# Reading a nanobody interface on an HPt domain

The target is a histidine-containing phosphotransfer (HPt) domain-containing protein from Pseudomonadota. Domains of this kind relay phosphoryl groups in bacterial signalling.

Target sequence: MKGAVDLDHLCRYTGGDEALNAEVLKLFDDQVTDMVGRLNAVLDARDAKSWRQITHTLKGAARGIGAFKFADMAAAAEPIDLISDRMSAAAAIENLTTTSAEVRSFIRDYLARAS

The binder is a nanobody (VHH) of 126 residues.

Starting design: QVQLVESGGGLVQAGDSLRLSCAASGRTSSIYGMAWFRQAPGKEREFVAAINLRVGISYYADSVRGRFTISKDNAKNTVNLRMNSLKSEDTAIYYCAAEAEVIFGMHYEADDYDYWGQGTQVTVSS

Here is the predicted structure of the unmutated complex.
């Protein structure tokens, strides 16, 4: 059963370095809540540049650690037109929020066991 | 306000090696990813290699994997591309690119990068 993070991918990305695995997972865990949390205000302001920048960053980081469900949601969110597709953007924020919680739970369990 | 300056391009023969350098200056404290792209005549700009400066993880386009090595200079925000076993297909203008506020990740698209150098020509003959 694949979890919220594909550990085989993570190991290929880091070269199998367990300390680096933990480092990139911690960086993701530390950053994702703030970045997802900013999206509602960005949508309210119709700030397309910040929206693309945040979703772009989430997409890349998730691809790096192997959080592919989350990465796919960030990729789908990235091109959404905040003026004409506001409801799709709001739904994307909800999806990212839920999925980030799954990834963060996986990360915290992983880091607790690997310590 | 980040400036990128490439160096090291030139004319070489197939099979030769070259080392490109990209020096970043200005407000570089927020630069976490640097990459090389290239553009051959009549083609779109394509991804070559990238490195995350915070964690030192590098990744490559399939066409250059095993031949090119991207690395960072610990002393500065300088990134090198060592190109071995050069082929005529590697002939292109090579561009350095950088992105801000990305802590790590895998980004392959030119639109993913915020800052660009002016490019340096690499020409591989016969």
């Amino acid at each position: 059963m694949k979890g919220a993070v594909d550990l085989d991918h993570l190991c290929r990305y880091t070269g199998g370095d367990e300390a680096l695995n933990a480092e990139v997972l911690k960086l993701f865990d530390d950053q994702v809540t703030d970045m997802v949390g900013r999206l509602n205000a960005v949508l309210d302001a119709r700030d397309a540049k910040s929206w693309r920048q945040i979703t772009h960053t989430l997409k890349g980081a998730a691809r790096g650690i192997g959080a592919f469900k989350f990465a796919d949601m960030a990729a789908a969110a990235e091109p959404i037109d905040l003026i004409s597709d506001r409801m799709s953007a709001a739904a994307a924020i909800e999806n990212l929020t839920t999925t980030s919680a799954e990834v963060r739970s996986f990360i915290r369990d992983y880091l607790a066991r690997a310590s | 306000q980040v400036q990128l300056v490439e160096s090291g391009g030139g004319l070489v023969q197939a099979g030769d090696s070259l080392r490109l350098s990209c020096a970043a200056s200005g407000r570089t404290s927020s630069i976490y990813g640097m990459a090389w792209f290239r553009q051959a005549p009549g083609k779109e700009r394509e991804f070559v290699a990238a490195i995350n400066l915070r964690v030192g993880i590098s990744y490559y386009a399939d066409s250059v994997r095993g031949r090119f090595t991207i690395s960072k200079d610990n002393a500065k925000n300088t990134v090198n591309l060592r190109m071995n076993s050069l082929k005529s297909e590697d002939t292109a203008i090579y561009y350095c690119a950088a992105e801000a506020e990305v802590i790590f990740g895998m980004h392959y698209e030119a639109d993913d990068y915020d800052y660009w150098g002016q490019g340096t020509q690499v020409t591989v003959s016969s």

The site lies on the target's helices and includes Y13, L20, V24, L27, F28, Q31, Q53 and a stretch from H56 to I65. Numbering runs sequentially along each chain and follows no antibody scheme. All structures and binding effects here come from computation, not experiment.

At the start, the binder's CDR2 loop rests R54, V55 and I57 against the target's Y13, T14, L20, V24 and L27. In CDR3, F104 lies among the target's V24, L27, F28, A61 and I65, while E99, H107 and D112 hydrogen-bond to the target's H56. Each candidate makes a substitution in the incumbent, the best design so far, and is compared with it.

## 1. What does N52I do in the binder's CDR2?

N52I is expected to be a much weaker binder, and the starting design stays. The binder's N52 has no steady contact with the target, yet with isoleucine there the complex cannot be modelled with confidence. Lost contacts cannot explain this. One possibility is that asparagine helps shape the loop in a way that a branched, nonpolar side chain cannot.

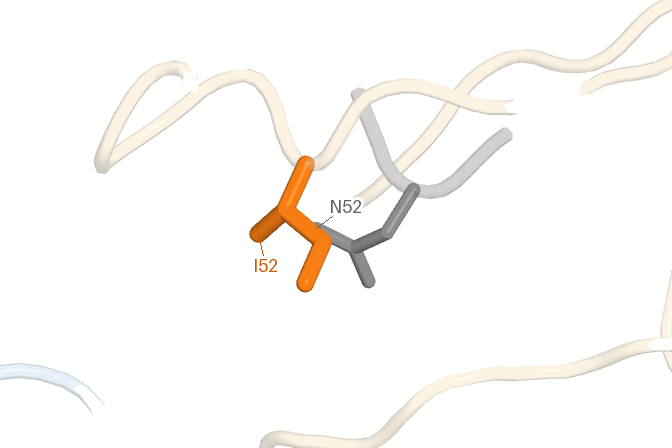
N52I, with the old side chain gray and the new one orange; target residues are blue in these close-ups, but none is near enough to appear here. The close-ups each come from a single predicted structure, whose polar contacts are dashed; the discussion ignores those that don't recur across predictions.

## 2. How does H107L fare in CDR3?

H107L comes out about level in the prediction and is not kept. The binder's histidine hydrogen-bonds to the target's H56, including its backbone, and lies against H56 and G60. Leucine cannot make those bonds and retains only the contact with G60.

Elsewhere, the binder's Y59, E101 and V102 gain contacts with the target's Y13, Q31 and A61, respectively, while I57 leaves the target's T14 and F104 leaves its F28. These shifts may offset one another. In this background, the histidine's hydrogen bonds appear dispensable.

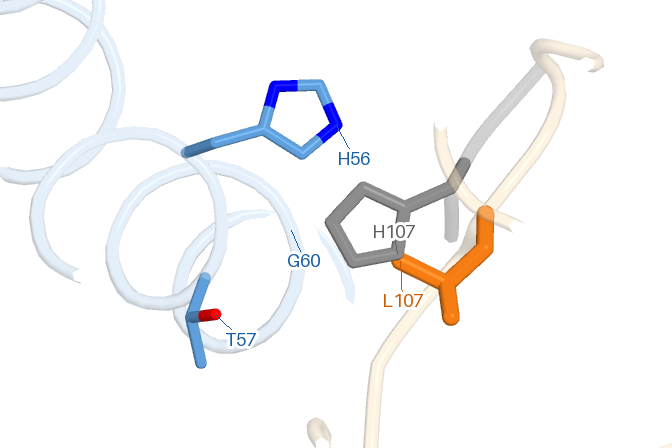
H107L beside the target's H56, T57 and G60.

## 3. What follows from I57A in CDR2?

I57A is a better predicted binder and becomes the incumbent. Isoleucine touches the target's Y13, T14 and L20, whereas alanine reaches only Y13. However, the binder's neighbouring S58 now forms a backbone-to-backbone hydrogen bond with Y13, and its Y59 settles against the target's H9.

The smaller side chain probably lets this part of the binder sit closer. The gain comes even though the framework's R65 now approaches the target's R12, a pairing of two positive charges.

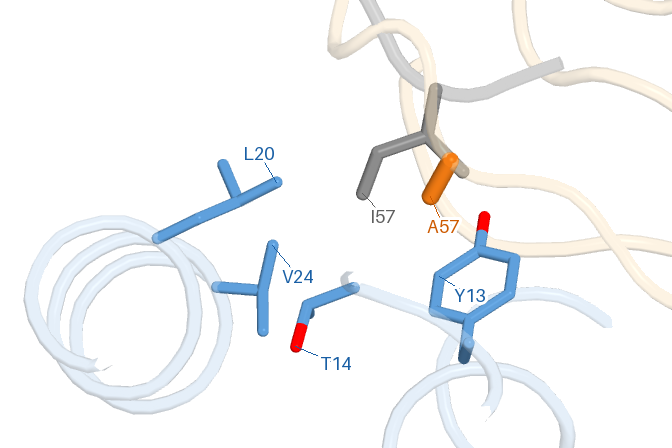
I57A with the target's Y13, T14, L20 and V24.

## 4. Does D111E in CDR3 change the prediction?

Predicted binding is essentially unchanged with D111E, so the I57A design stays. Neither aspartate nor glutamate makes steady contact with the target from this position. The substitution keeps the negative charge and adds one methylene group, a modest change that presumably leaves the interface undisturbed.

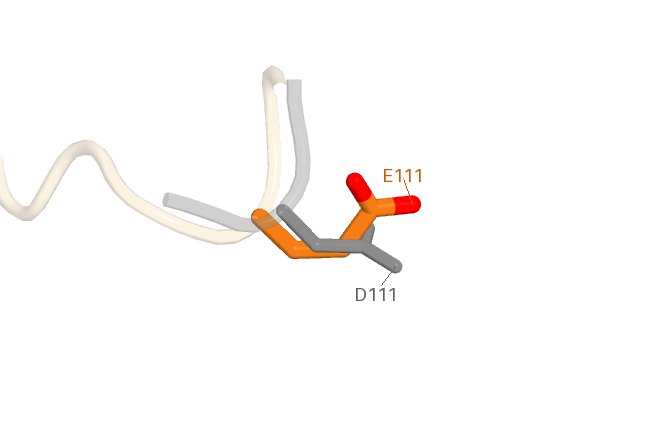
D111E, with no target residue near enough to be drawn.

## 5. What is the effect of H107Y in CDR3?

H107Y comes out behind in the prediction and is set aside. In the incumbent, histidine hydrogen-bonds to the backbone of the target's H56 and G60 and lies against H56, K59 and G60. Tyrosine keeps the bond to H56 but loses the bond to G60 and the contact with K59.

The binder's V55 and M106 pick up contacts, but the S58 and Y59 contacts that arrived with I57A disappear. Since leucine was tolerated earlier, size is a plausible cause. Glycine has no side chain, so the target's G60 lets a binder come very close, and a larger ring may shift the whole fit.

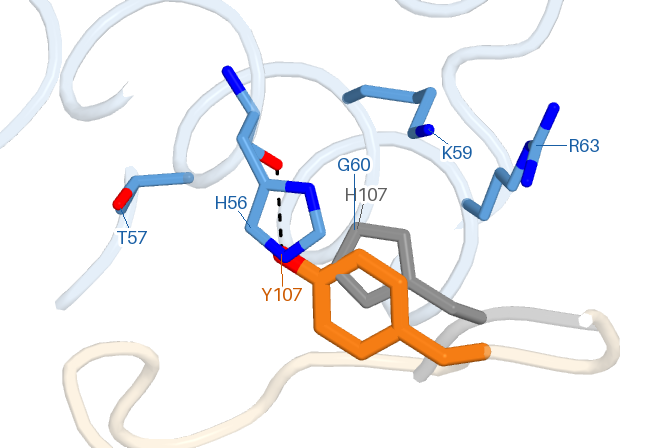
H107Y with the target's H56, T57, K59, G60 and R63.

## 6. Where does D112Y in CDR3 leave the design?

D112Y is a far poorer predicted binder, and the incumbent holds. The binder's aspartate rests against the target's H56 and forms a salt bridge with its K59, although it also lies near the negative E78. The tyrosine candidate yields no reliable binding arrangement.

Removing the charge would relieve any repulsion from E78, but it also sacrifices the salt bridge and adds a bulky ring. Either cost could account for the result.

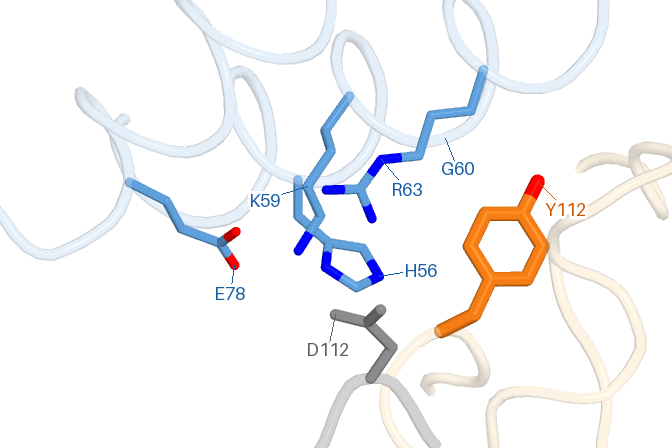
D112Y with the target's H56, K59, G60, R63 and E78.

## 7. How does N52S in CDR2 compare?

N52S is expected to hurt binding and is not carried forward. In this background the binder's asparagine only grazes the target's Y13, as does serine. The differences lie elsewhere: the binder's V55 and M106 gain contacts, while its Y59 leaves the target's H9 and its E99 loses a hydrogen bond to H56.

Small, polar serine does less predicted harm than isoleucine did, but neither matches asparagine. This fits an indirect role for N52 in positioning the loop.

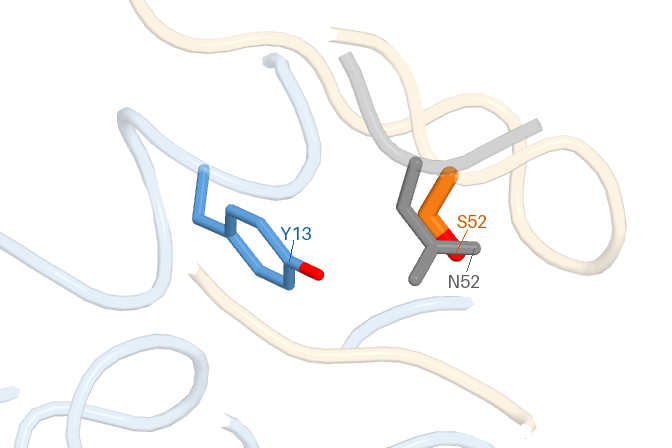
N52S near the target's Y13.

## 8. What happens with Y32K in CDR1?

Y32K comes out ahead in the prediction, making Y32K+I57A the incumbent. Neither tyrosine nor lysine touches the target steadily. The new contacts are in CDR3, where the binder's E101 now lies against the target's Q53 and hydrogen-bonds through its backbone to H56, and I103 meets the target's T57.

Exchanging an aromatic ring for a flexible, positive side chain may let CDR3 settle differently, though the contacts do not show how.

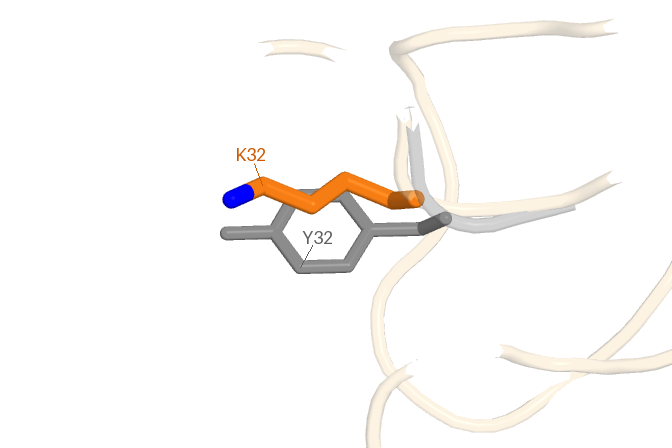
Y32K, with no target residue close enough to be shown.

## 9. What does H107Y do alongside K32?

Here H107Y is expected to be a much weaker binder, and the incumbent remains. Tyrosine still touches the target's H56 and G60 and bonds to the H56 backbone, but it trades histidine's bond to G60 for one to the backbone of T57.

The binder's V55 and M106 again gain contacts, while S58 and Y59 lose theirs with the target's Y13 and H9, and E99 loses its bond to H56. The larger ring seems to find local partners at the expense of the wider interface.

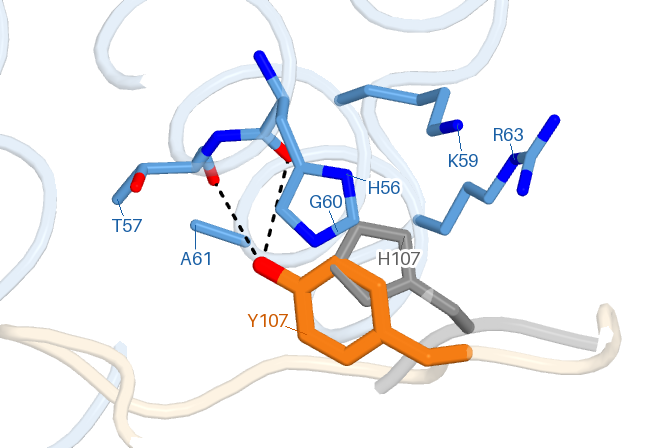
H107Y with the target's H56, T57, K59, G60, A61 and R63.

## 10. What comes of E109P in CDR3?

E109P falls far behind in the prediction and is dropped. The binder's glutamate forms a salt bridge with the target's R63, and with proline the binder's placement becomes uncertain. Proline removes the negative charge and also restricts the backbone. The loss could reflect the missing salt bridge, a distorted loop or both.

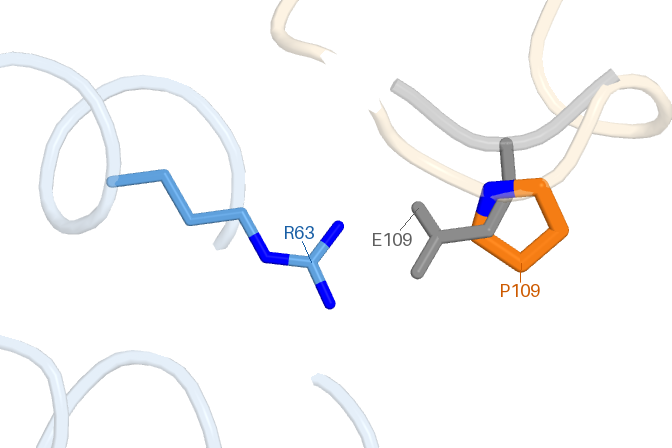
E109P near the target's R63, with the candidate laid onto the earlier design's pose.

## 11. How does the design respond to M106P in CDR3?

M106P is expected to hurt binding severely, so methionine stays. The binder's M106 lies against the target's Y13 and R63, and its main chain hydrogen-bonds to that of G60. No trustworthy complex emerges with proline.

Proline lacks both methionine's reach and a backbone amide hydrogen. It probably suits a position poorly when the main chain itself is part of the interface.

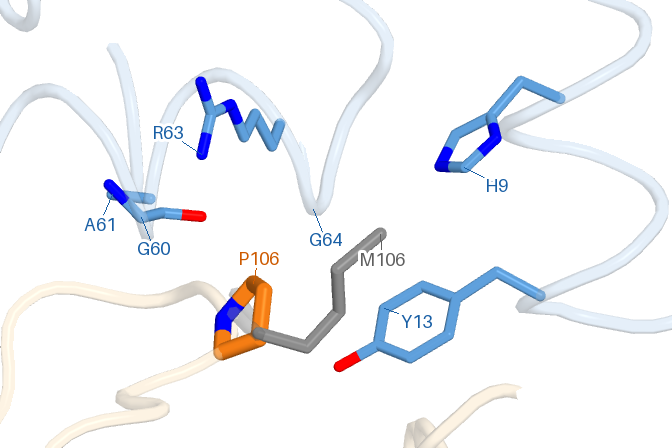
M106P with the target's H9, Y13, G60, A61, R63 and G64.

## 12. What does V55G in CDR2 mean for binding?

V55G is a much poorer predicted binder and is not adopted. The binder's valine makes a hydrophobic contact with the target's L20, and the glycine candidate cannot be placed with confidence. Glycine removes that nonpolar surface and makes the loop more flexible, either of which could matter. The benefit of trimming position 57 is therefore no general rule for CDR2.

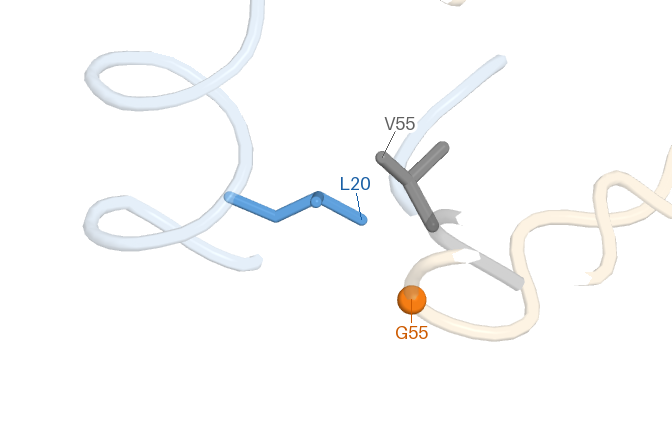
V55G beside the target's L20.

## 13. What is the result of E101N in CDR3?

E101N is expected to be a stronger binder, and Y32K+I57A+E101N becomes the incumbent. The binder's glutamate hydrogen-bonds to the target's Q53, lies against Q53 and H56, and bonds through its backbone to H56 and T57. Asparagine keeps only the backbone bond to H56.

The contacts do not explain the gain. A shorter, neutral side chain may be easier to accommodate than a charged group that has to shed water without forming a salt bridge.

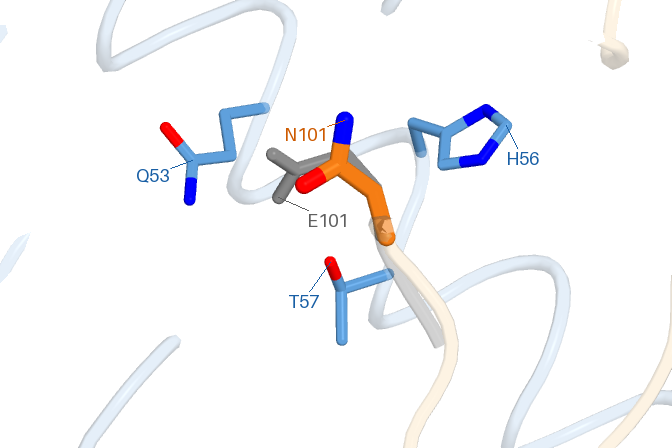
E101N with the target's Q53, H56 and T57.

## 14. How does M106P fare alongside N101?

M106P again comes out far behind in the prediction, leaving the incumbent in place. Methionine still touches the target's Y13 and R63 and shares a main-chain hydrogen bond with G60, while proline again gives no dependable model of the complex. The repeat suggests that the difficulty belongs to proline at this position, whichever of the two residues occupies position 101.

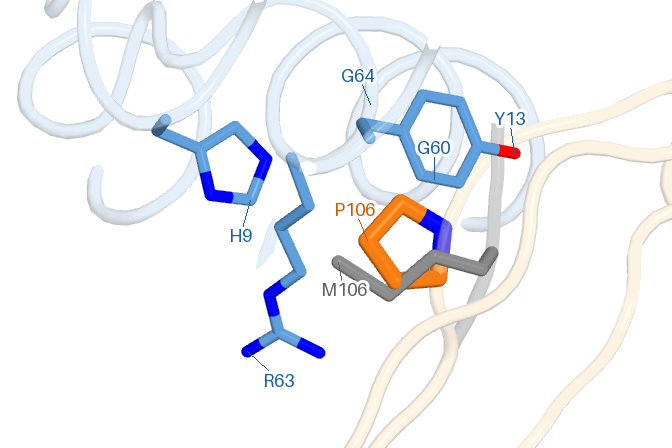
M106P with the target's H9, Y13, G60, R63 and G64, the candidate being laid onto the earlier design's pose.

## 15. What does H107Y do alongside K32 and N101?

H107Y is a far poorer predicted binder here too, and histidine is retained. Tyrosine again exchanges the bond to the target's G60 backbone for one to T57, and it loses the contact with K59.

The binder's F104 gains contact with the target's Y13, and M106 with H9 and G64. Meanwhile, Y59 leaves H9, and both E99 and N101 lose their hydrogen bonds to H56. Once more, the extra bulk appears to disturb the fit on either side.

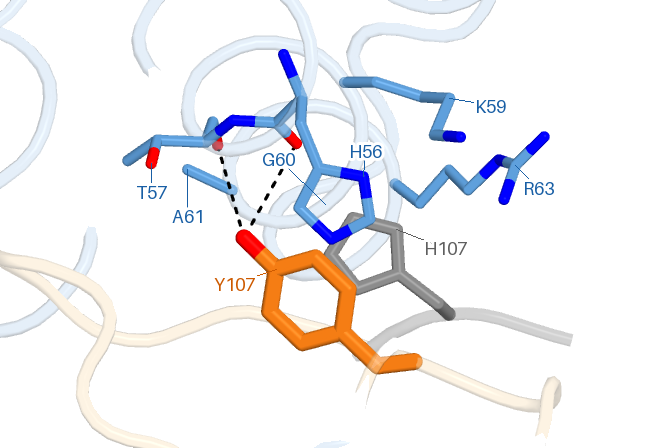
H107Y among the target's H56, T57, K59, G60, A61 and R63.

## The resulting design

The best design overall is Y32K+I57A+E101N. It is a far better predicted binder than the start, and its interface is modelled with confidence.

Final design: QVQLVESGGGLVQAGDSLRLSCAASGRTSSIKGMAWFRQAPGKEREFVAAINLRVGASYYADSVRGRFTISKDNAKNTVNLRMNSLKSEDTAIYYCAAEANVIFGMHYEADDYDYWGQGTQVTVSS

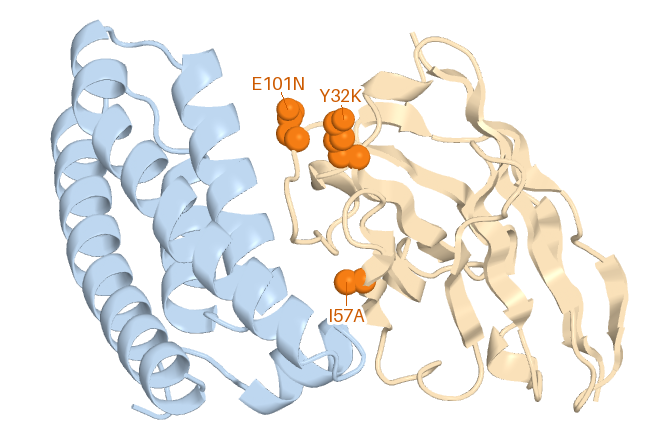
The whole final complex, with the target pale blue, the binder pale orange and the side chains that differ from the start as orange spheres.

## What the predictions favor against this target

CDR3 carries most of the modelled interface. The binder's F104 fills the hydrophobic patch formed by the target's V24, L27, F28, A61 and I65, with I103 nearby against Q31, T57 and A61. The backbones of F104 and G105 bond to the target's Y13, while E99 bonds to its H56 and Y108 to its R63. None of these binder positions was varied, so their importance is inferred from structure alone.

The predictions favor methionine over proline at binder position 106, where the main chain bonds to the target's G60. They favor a moderately sized residue at 107, histidine or, in the starting background, leucine. Acidic side chains at 109 and 112 suit the target's positive R63 and K59, and neutral asparagine is preferred to glutamate at 101.

In CDR2, they favor asparagine at 52, a hydrophobic valine at 55 against the target's L20, and a small alanine at 57 beside its Y13. In CDR1, lysine is preferred to tyrosine at 32, apparently through an indirect effect. Position 111 accepts either acidic residue.

The predictions argue against proline at 106 or 109, tyrosine at 107 or 112, glycine at 55, and isoleucine or serine at 52. They also caution against judging a substitution by its own contacts, since each one kept here either reduces them or has no steady contact at all.